# A Nanobody Against the Ribosomal Protein bS16 of *Campylobacter jejuni*

## The target and its site

The target is bS16, a protein of the small ribosomal subunit, here from *Campylobacter jejuni*; the chain shown may be one domain of it.

Target sequence: MTVIRLTRMGRTKRPFYRIVVTDSRKRRDGGWIESIGYYNPMVEPEVIKVDAERLAYWKSVGAKLSDKVASITSK

The binder is a nanobody, a single antibody domain that usually meets its target through three loops, CDR1, CDR2 and CDR3. Both chains are numbered sequentially, so these are not standard antibody numbers.

Starting nanobody sequence: QVQLQESGGGLVQAGGSLRLSCAVSGITIRGLSSYWYRQAPGKQRELVAIIWSSGSTSYADSAKGRFTISRDNTKNTVYLQMDNLKPEDTAVYYCNAEDGRSDYWGQGTQVTVSS

Modelled complex:
């Protein structure tokens, strides 16, 4: 099953998130297929960057967005 | 072991250009996202540019129209072309890459833009 979700990055006092495409049926070590977004809620204004064409592609092939990703990527 | 090595920084007059390089070893950057950040003294580190795994790019508002991120997969190197530089671009510039589980950082290269 293909899911688009956030993954927490950074290991110090400045965490940020990547928006990633995952396919749990093939992964045994929890890696991701593609990183298509960047989300930093630790700055004002928040920084949101998304590869819109890749997001549209994955949605078109049935990828399921987590609730948070759906919220971030809506206008 | 993964290493990112920035180079190409230096002192430049306002209006000038620099090209930063980030040579990557230990992982292949083809198909991965890569990033440039910068940090001026006393300020928070800020995003400058992204090249996505697909090859498309995104930029911070402060860099848009002046900076260009690119990637050379045969040299395993990420670049930041900086044009029309301004004194406020003075900072240490860091490259950053990720491999699906971890992210990796370079040591940084100083860019100083004199007025």
């Amino acid at each position: 099953m293909t899911v688009i979700r956030l993954t927490r990055m950074g290991r110090t006092k400045r965490p940020f998130y990547r928006i990633v495409v995952t396919d749990s049926r093939k992964r045994r070590d929890g890696g991701w297929i593609e990183s298509i977004g960047y989300y930093n809620p630790m700055v004002e204004p928040e920084v949101i960057k998304v590869d819109a064409e890749r997001l549209a592609y994955w949605k078109s092939v049935g990828a399921k967005l987590s609730d948070k990703v759906a919220s971030i990527t809506s206008k | 072991q993964v290493q990112l090595q920035e180079s190409g920084g230096g002192l430049v007059q306002a209006g000038g250009s620099l090209r930063l390089s980030c040579a990557v070893s230990g992982i292949t950057i083809r198909g991965l996202s890569s990033y440039w950040y910068r940090q001026a003294p006393g300020k928070q580190r800020e995003l400058v540019a992204i090249i996505w795994s697909s090859g498309s790019t995104s930029y911070a508002d402060s860099a848009k129209g002046r900076f260009t991120i690119s990637r050379d997969n045969t040299k395993n190197t990420v670049y930041l072309q900086m044009d029309n530089l301004k004194p406020e671009d003075t900072a240490v510039y860091y490259c950053n890459a990720e491999d699906g589980r971890s992210d990796y950082w370079g040591q940084g290269t100083q860019v100083t833009v004199s007025s």

The site lies mostly on strands and loops of the target. It is rich in positive charge, with Arg8, Arg14, Arg18, Lys49 and Arg54, but it also offers the aromatic residues Phe16, Trp32 and Tyr38 and the acidic residues Glu34 and Asp51. Between them runs a stretch from Ser35 to Gly37.

In the starting model, CDR2 covered the Ser35 to Gly37 stretch and the area around Lys49, chiefly through the binder's Trp52. CDR3 and CDR1 met Arg18 through the binder's Glu98, Asn96 and Tyr35. All structures here are models, and whether a replacement helped, hurt or left binding unchanged was decided by computation, not by experiment.

## 1. Glycine 100 to leucine

Gly100 sits in the binder's CDR3, where it only brushed the target's Gly31 and Trp32. Replacing it with leucine was predicted to be very harmful compared with the starting design, which remained the running best. The model could not place the new loop reliably, so contacts cannot explain the result. Perhaps a greasy side chain simply suited this spot poorly.

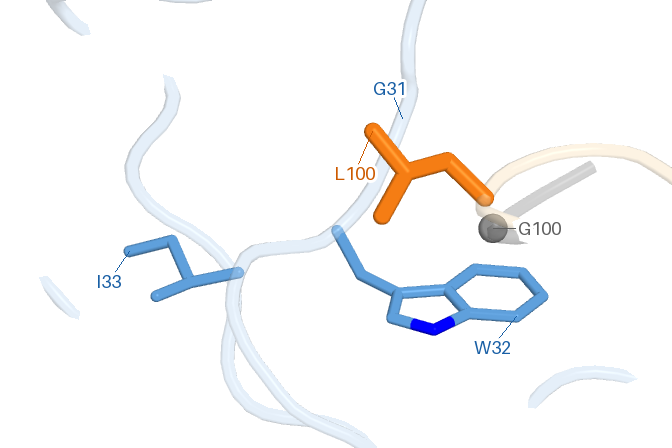
Glycine 100 to leucine, laid onto the earlier pose, with the old residue in gray, the new side chain in orange and the target's Gly31, Trp32 and Ile33 in blue. Here and below, any dashes link polar atoms that lie close in one sampled model; a bond that most other predictions lack is treated as absent in the text.

## 2. Aspartate 103 to phenylalanine

Asp103, also in CDR3, lay lightly against the target's Met9, Gly10 and Arg18. This mutant was predicted to bind far more weakly than the running best, which stayed as it was. Again the model gave no trustworthy placement. A likely reason is that a bulky, greasy ring was a poor neighbor for the charged Arg18.

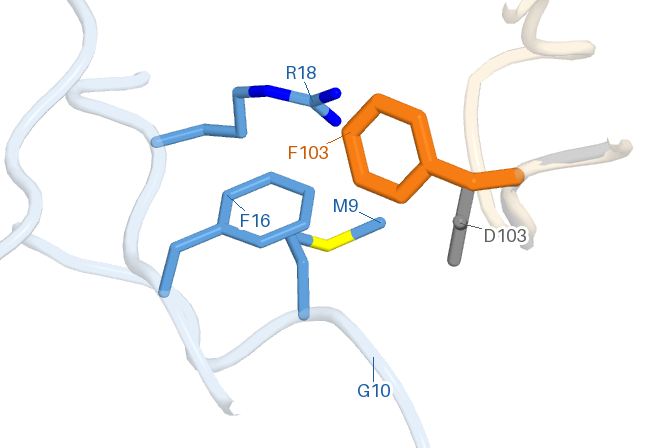
Aspartate 103 to phenylalanine, laid onto the earlier pose, near the target's Met9, Gly10, Phe16 and Arg18.

## 3. Glycine 100 to asparagine

This replacement returned to Gly100 and its slight contact with the target's Gly31 and Trp32, now with a polar side chain. It was predicted to be harmless, neither better nor worse than the running best, and was not carried forward. Asn100 lay against Trp32, and the two backbones shared a hydrogen bond. The added contact brought no predicted gain, but a polar side chain seemed to be tolerated here.

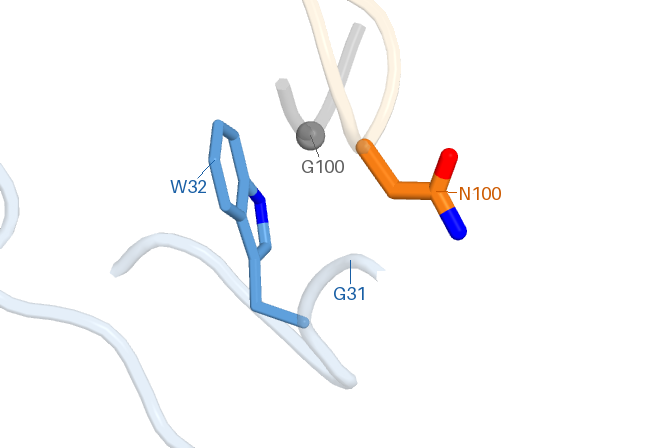
Glycine 100 to asparagine, beside the target's Gly31 and Trp32.

## 4. Tryptophan 52 to lysine

Trp52 in CDR2 covered more of the target than any other binder residue, lying across Ser35, Ile36, Gly37, Lys49, Val50 and Asp51. With lysine in its place, binding was predicted to weaken greatly, and the running best was kept. The mutant had no dependable pose. The probable cause is the loss of a broad aromatic surface that a slim, charged chain could not replace.

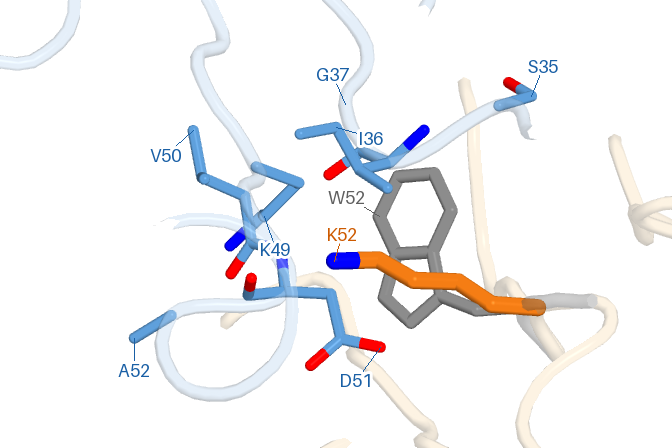
Tryptophan 52 to lysine, laid onto the earlier pose, near the target's Ser35, Ile36, Gly37, Lys49, Val50, Asp51 and Ala52.

## 5. Glycine 100 to histidine

At the same CDR3 glycine, still only grazing the target's Gly31 and Trp32, the next replacement was histidine. It was predicted to strengthen binding, and this mutant became the running best. The His100 side chain formed hydrogen bonds to the backbone of Trp32 and Ile33, and its own backbone bonded with that of Trp32. Elsewhere, the binder's Ser33 side chain gained a hydrogen bond to the backbone of the target's Ser35, and the backbone of Asp99 gained one to Trp32. The side chain's ability to hydrogen-bond probably mattered.

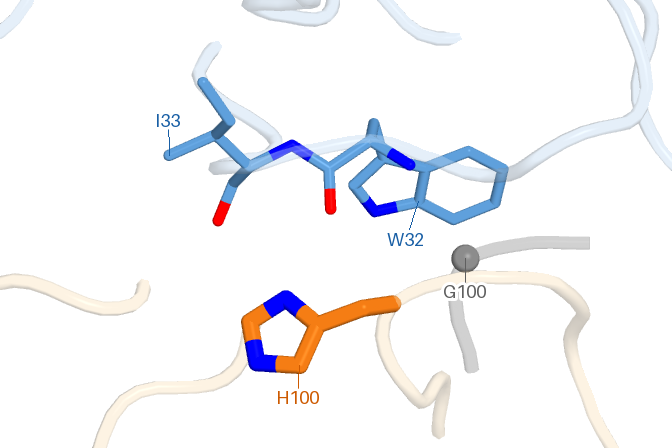
Glycine 100 to histidine, beside the target's Trp32 and Ile33.

## 6. Serine 33 to alanine

Ser33, in CDR1, now held the backbone of the target's Ser35 through a side-chain hydrogen bond. Alanine cannot make that bond, yet the replacement was predicted to be harmless, and the running best did not change. Ala33 merely grazed Ser35, while the binder's Trp52 came to rest against that same residue. Perhaps this new contact made up for the lost bond.

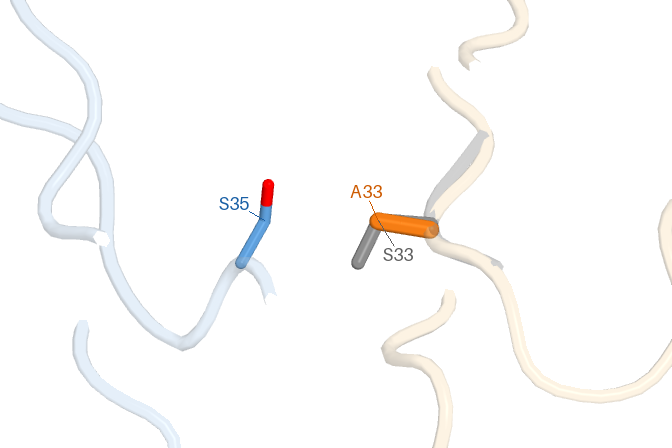
Serine 33 to alanine, near the target's Ser35.

## 7. Aspartate 103 to glycine

In the running best, Asp103 rested on the target's Met9 and formed a salt bridge with Arg18. Glycine removed the side chain altogether, and the mutant was predicted to bind about as well as before, so the running best stood. Gly103 had only a faint contact with Arg18. The binder's Tyr35 and Asn96 also lost their hydrogen bonds to Arg18, and Tyr35 no longer lay against it. The contacts do not explain why so much could be lost at no predicted cost.

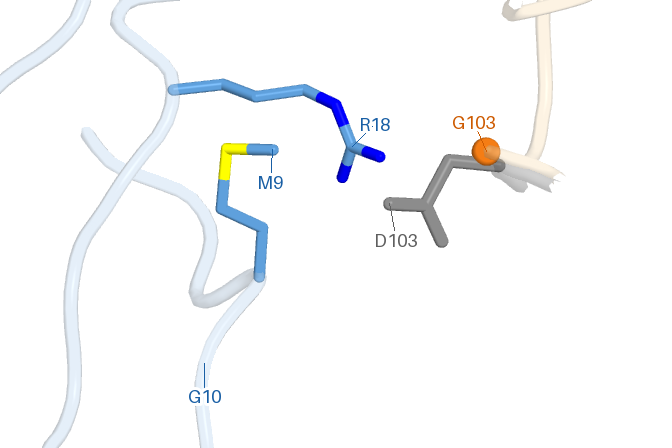
Aspartate 103 to glycine, near the target's Met9, Gly10 and Arg18.

## 8. Glutamate 98 to leucine

Glu98 in CDR3 made a salt bridge with the target's Arg18, a hydrogen bond to Ser35 and contact with Trp32. Its replacement by leucine was predicted to be very harmful, leaving the running best in place. Leu98 still touched Arg18 and Trp32, but without the salt bridge or hydrogen bond. The likely reason is that a greasy side chain could not replace the polar, negatively charged one.

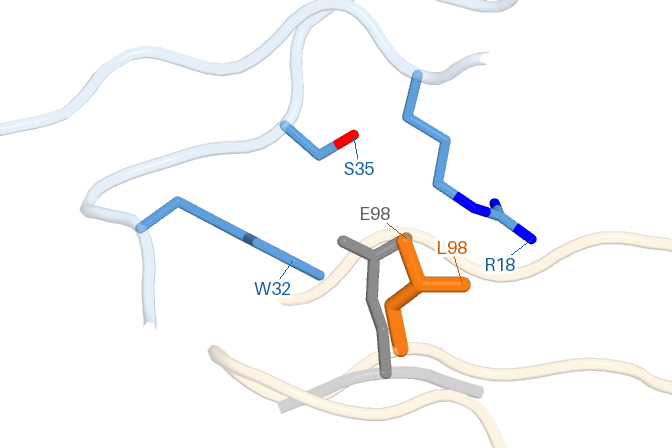
Glutamate 98 to leucine, beside the target's Arg18, Trp32 and Ser35.

## 9. Aspartate 99 to methionine

Next to Glu98, Asp99 made a hydrogen bond to the target's Trp32 through its backbone. The methionine mutant was predicted to be far weaker than the running best, which was retained. Met99 had only passing contact with Met9, Arg18 and Trp32. Contacts were also lost farther off: Ser33 to the backbone of Ser35, Tyr37 against the target's Tyr38, and Ser53 to Glu34. Trading a charged side chain for a greasy one may have disturbed the interface as a whole.

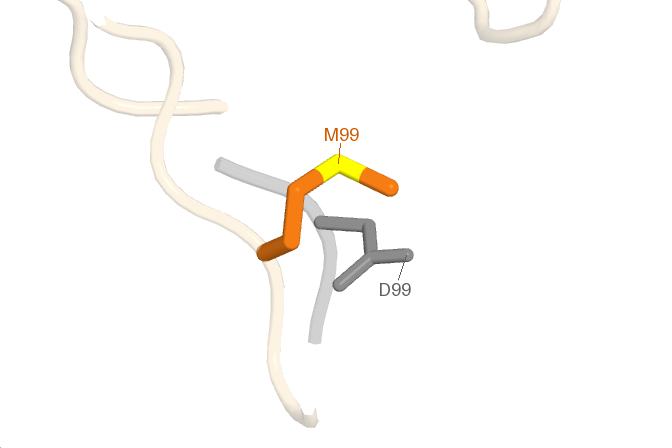
Aspartate 99 to methionine, with the old binder laid onto the new pose and no target residue close enough to be drawn.

## 10. Histidine 100 to isoleucine

His100 made side-chain hydrogen bonds to the backbone of the target's Trp32 and Ile33, plus a backbone-to-backbone bond with Trp32. Isoleucine in its place was predicted to weaken binding severely, and the running best kept its histidine. The mutant's pose could not be trusted. Isoleucine's side chain cannot hydrogen-bond, which probably counted against it, as it may have for leucine.

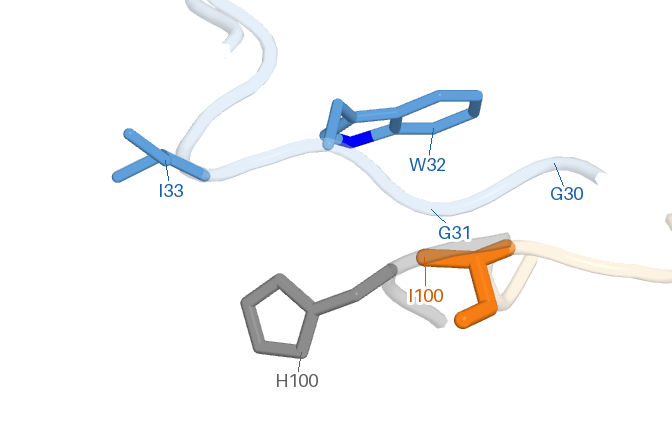
Histidine 100 to isoleucine, near the target's Gly30, Gly31, Trp32 and Ile33.

## 11. Aspartate 103 to leucine

Asp103 still rested on the target's Met9 and paired with Arg18. Leucine here was predicted to be harmful, and the running best was unchanged. Leu103 kept the contact with Met9 but lost the salt bridge. Since glycine lost that bridge harmlessly, the missing charge is not a sufficient explanation; a greasy side chain close to Arg18 is the likelier problem.

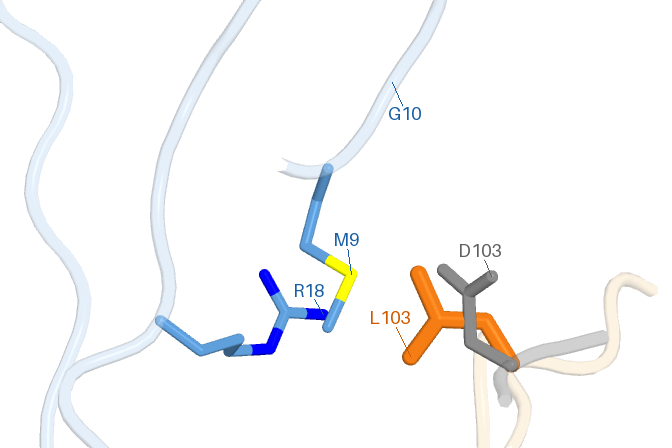
Aspartate 103 to leucine, near the target's Met9, Gly10 and Arg18.

## 12. Tyrosine 59 to phenylalanine

Tyr59, at the end of CDR2, bonded to the target's Lys49 through its backbone. Phenylalanine differs only in lacking the hydroxyl group. The replacement was predicted to be harmless, and the running best remained. The backbone hydrogen bond to Lys49 was still there, which suggests that the hydroxyl contributed little.

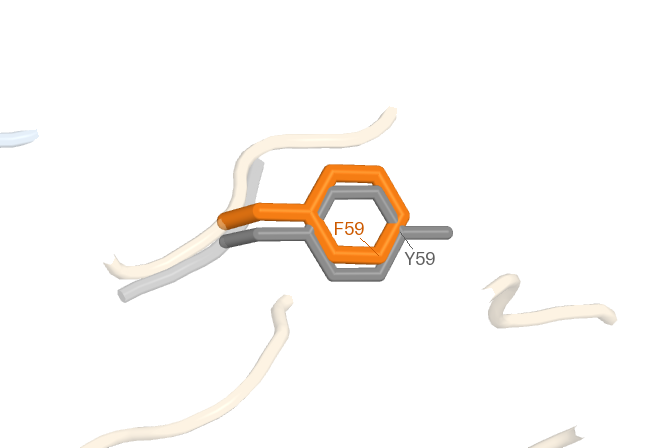
Tyrosine 59 to phenylalanine, with no target residue close enough to be drawn.

## 13. Serine 58 to glycine

Ser58, in CDR2, lay against the target's Lys49. Although the change was small, this mutant was predicted to be much weaker, and the running best was kept. Gly58 had no lasting contact with the target. One lost contact hardly accounts for so large an effect; glycine's extra flexibility may have loosened the loop.

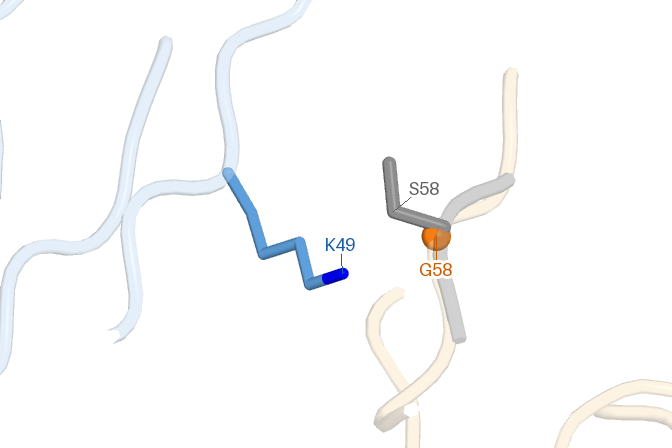
Serine 58 to glycine, near the target's Lys49.

## 14. Tyrosine 35 to glycine

Tyr35, in CDR1, lay against the target's Arg18 and hydrogen-bonded to it. Removing its whole side chain was predicted to be helpful, and the glycine mutant became the running best, with His100 still in place. Gly35 itself had no lasting contact.

Around it, Ser33 switched its hydrogen bond from the backbone of Ser35 to Arg18, Ser56 gained one to Asp51, and the binder's Asp61 formed a salt bridge with Lys49. In exchange, Glu98 lost its salt bridge with Arg18, and Ile50 its contact with Lys49. Perhaps losing the bulky ring made room for this rearrangement.

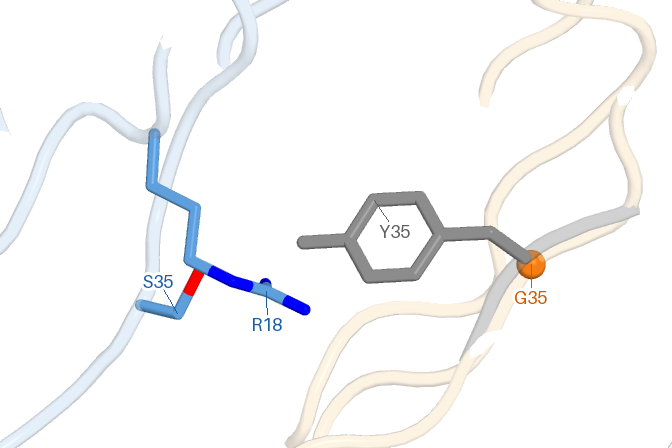
Tyrosine 35 to glycine, near the target's Arg18 and Ser35.

## 15. Glutamate 98 to tyrosine

In the new running best, Glu98 lay against the target's Arg18 and Trp32 and hydrogen-bonded to Trp32. Tyrosine was predicted to be very harmful there, so glutamate stayed. Tyr98 touched more of the target, reaching Arg18, Val20, Trp32 and Ser35, but the hydrogen bond was gone. Contact area apparently did not make up for the lost negative charge beside Arg18.

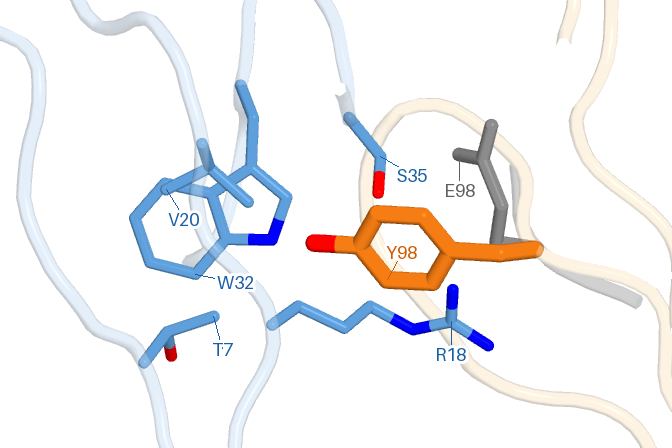
Glutamate 98 to tyrosine, near the target's Thr7, Arg18, Val20, Trp32 and Ser35.

## 16. Serine 33 to tyrosine

Ser33 now hydrogen-bonded to the target's Arg18. Predicted binding fell sharply when tyrosine replaced it, and the running best was retained. Tyr33 lay against Arg18 and Ser35 without the hydrogen bond. The likely reason is size: a large ring where a small side chain had fitted.

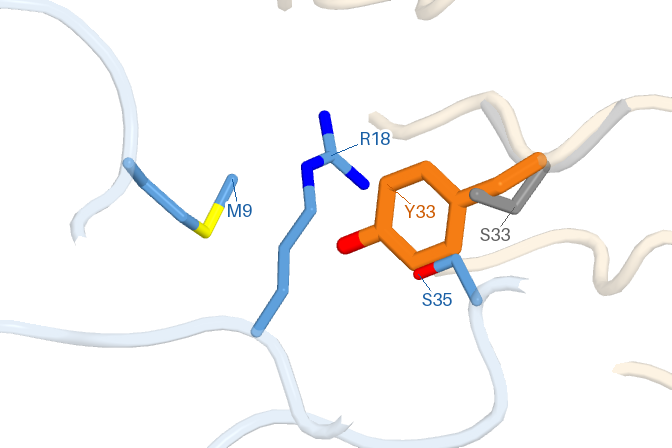
Serine 33 to tyrosine, near the target's Met9, Arg18 and Ser35.

## 17. Serine 33 to aspartate

The same serine, with its hydrogen bond to the target's Arg18, was replaced by a negatively charged residue. Despite the opposite charge nearby, the mutant was predicted to be far weaker, and the running best held. It had no reliable pose, so the contacts offer no explanation.

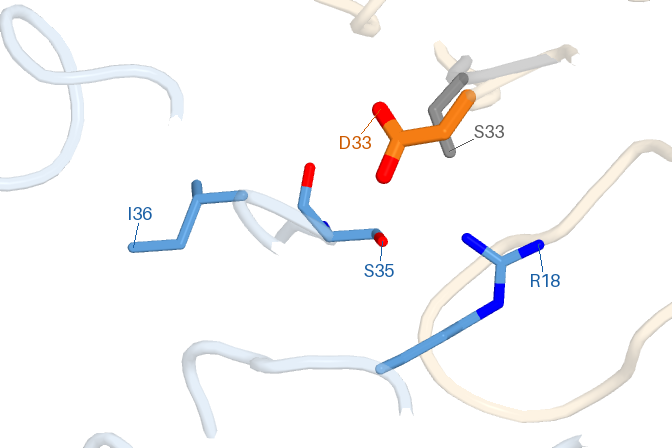
Serine 33 to aspartate, laid onto the earlier pose, near the target's Arg18, Ser35 and Ile36.

## The final design

The best design overall carried two replacements, glycine 100 to histidine and tyrosine 35 to glycine. It was predicted to bind far better than the starting nanobody, though its modelled interface deserves only moderate confidence.

Final nanobody sequence: QVQLQESGGGLVQAGGSLRLSCAVSGITIRGLSSGWYRQAPGKQRELVAIIWSSGSTSYADSAKGRFTISRDNTKNTVYLQMDNLKPEDTAVYYCNAEDHRSDYWGQGTQVTVSS

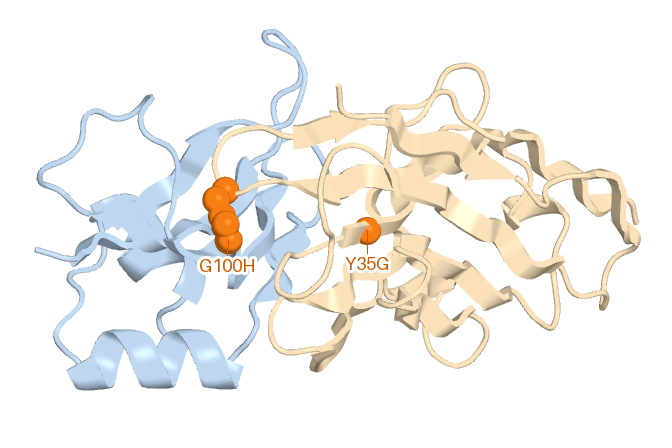
The whole final complex, with the target in pale blue, the binder in pale orange and the side chains that differ from the start as orange spheres.

## What this target wants from a binder

The predictions favor a broad aromatic side chain at binder position 52, spread over the target's Ser35 to Gly37 stretch and Lys49; lysine, the only alternative tried, was predicted to be very harmful. Nearby, they favor serine over glycine at 58, while 59 accepts either tyrosine or phenylalanine.

In CDR3, the predictions favor glutamate at 98, beside the target's Arg18 and Trp32, where neither leucine nor tyrosine could stand in for it. They also favor aspartate over methionine at 99. Position 100 favors a side chain that can hydrogen-bond near Trp32 and Ile33: histidine was predicted to help, asparagine was harmless, and leucine and isoleucine were very harmful. At 103, aspartate and glycine fared alike, so the salt bridge with Arg18 appears dispensable, but greasy leucine and phenylalanine are best avoided.

In CDR1, small residues look best. Glycine was favored over tyrosine at 35, though this was tested only with His100 present. Serine suits 33, where tyrosine and aspartate were predicted to be very harmful; alanine was harmless there, but only while Tyr35 was still in place.

The general lesson is to match Arg18 with well-placed polar or acidic groups, cover the Ser35 to Gly37 stretch with an aromatic ring, and avoid greasy bulk in CDR3 near Arg18 and Trp32. More contact did not always mean stronger predicted binding, and only experiment can show whether any of these designs binds.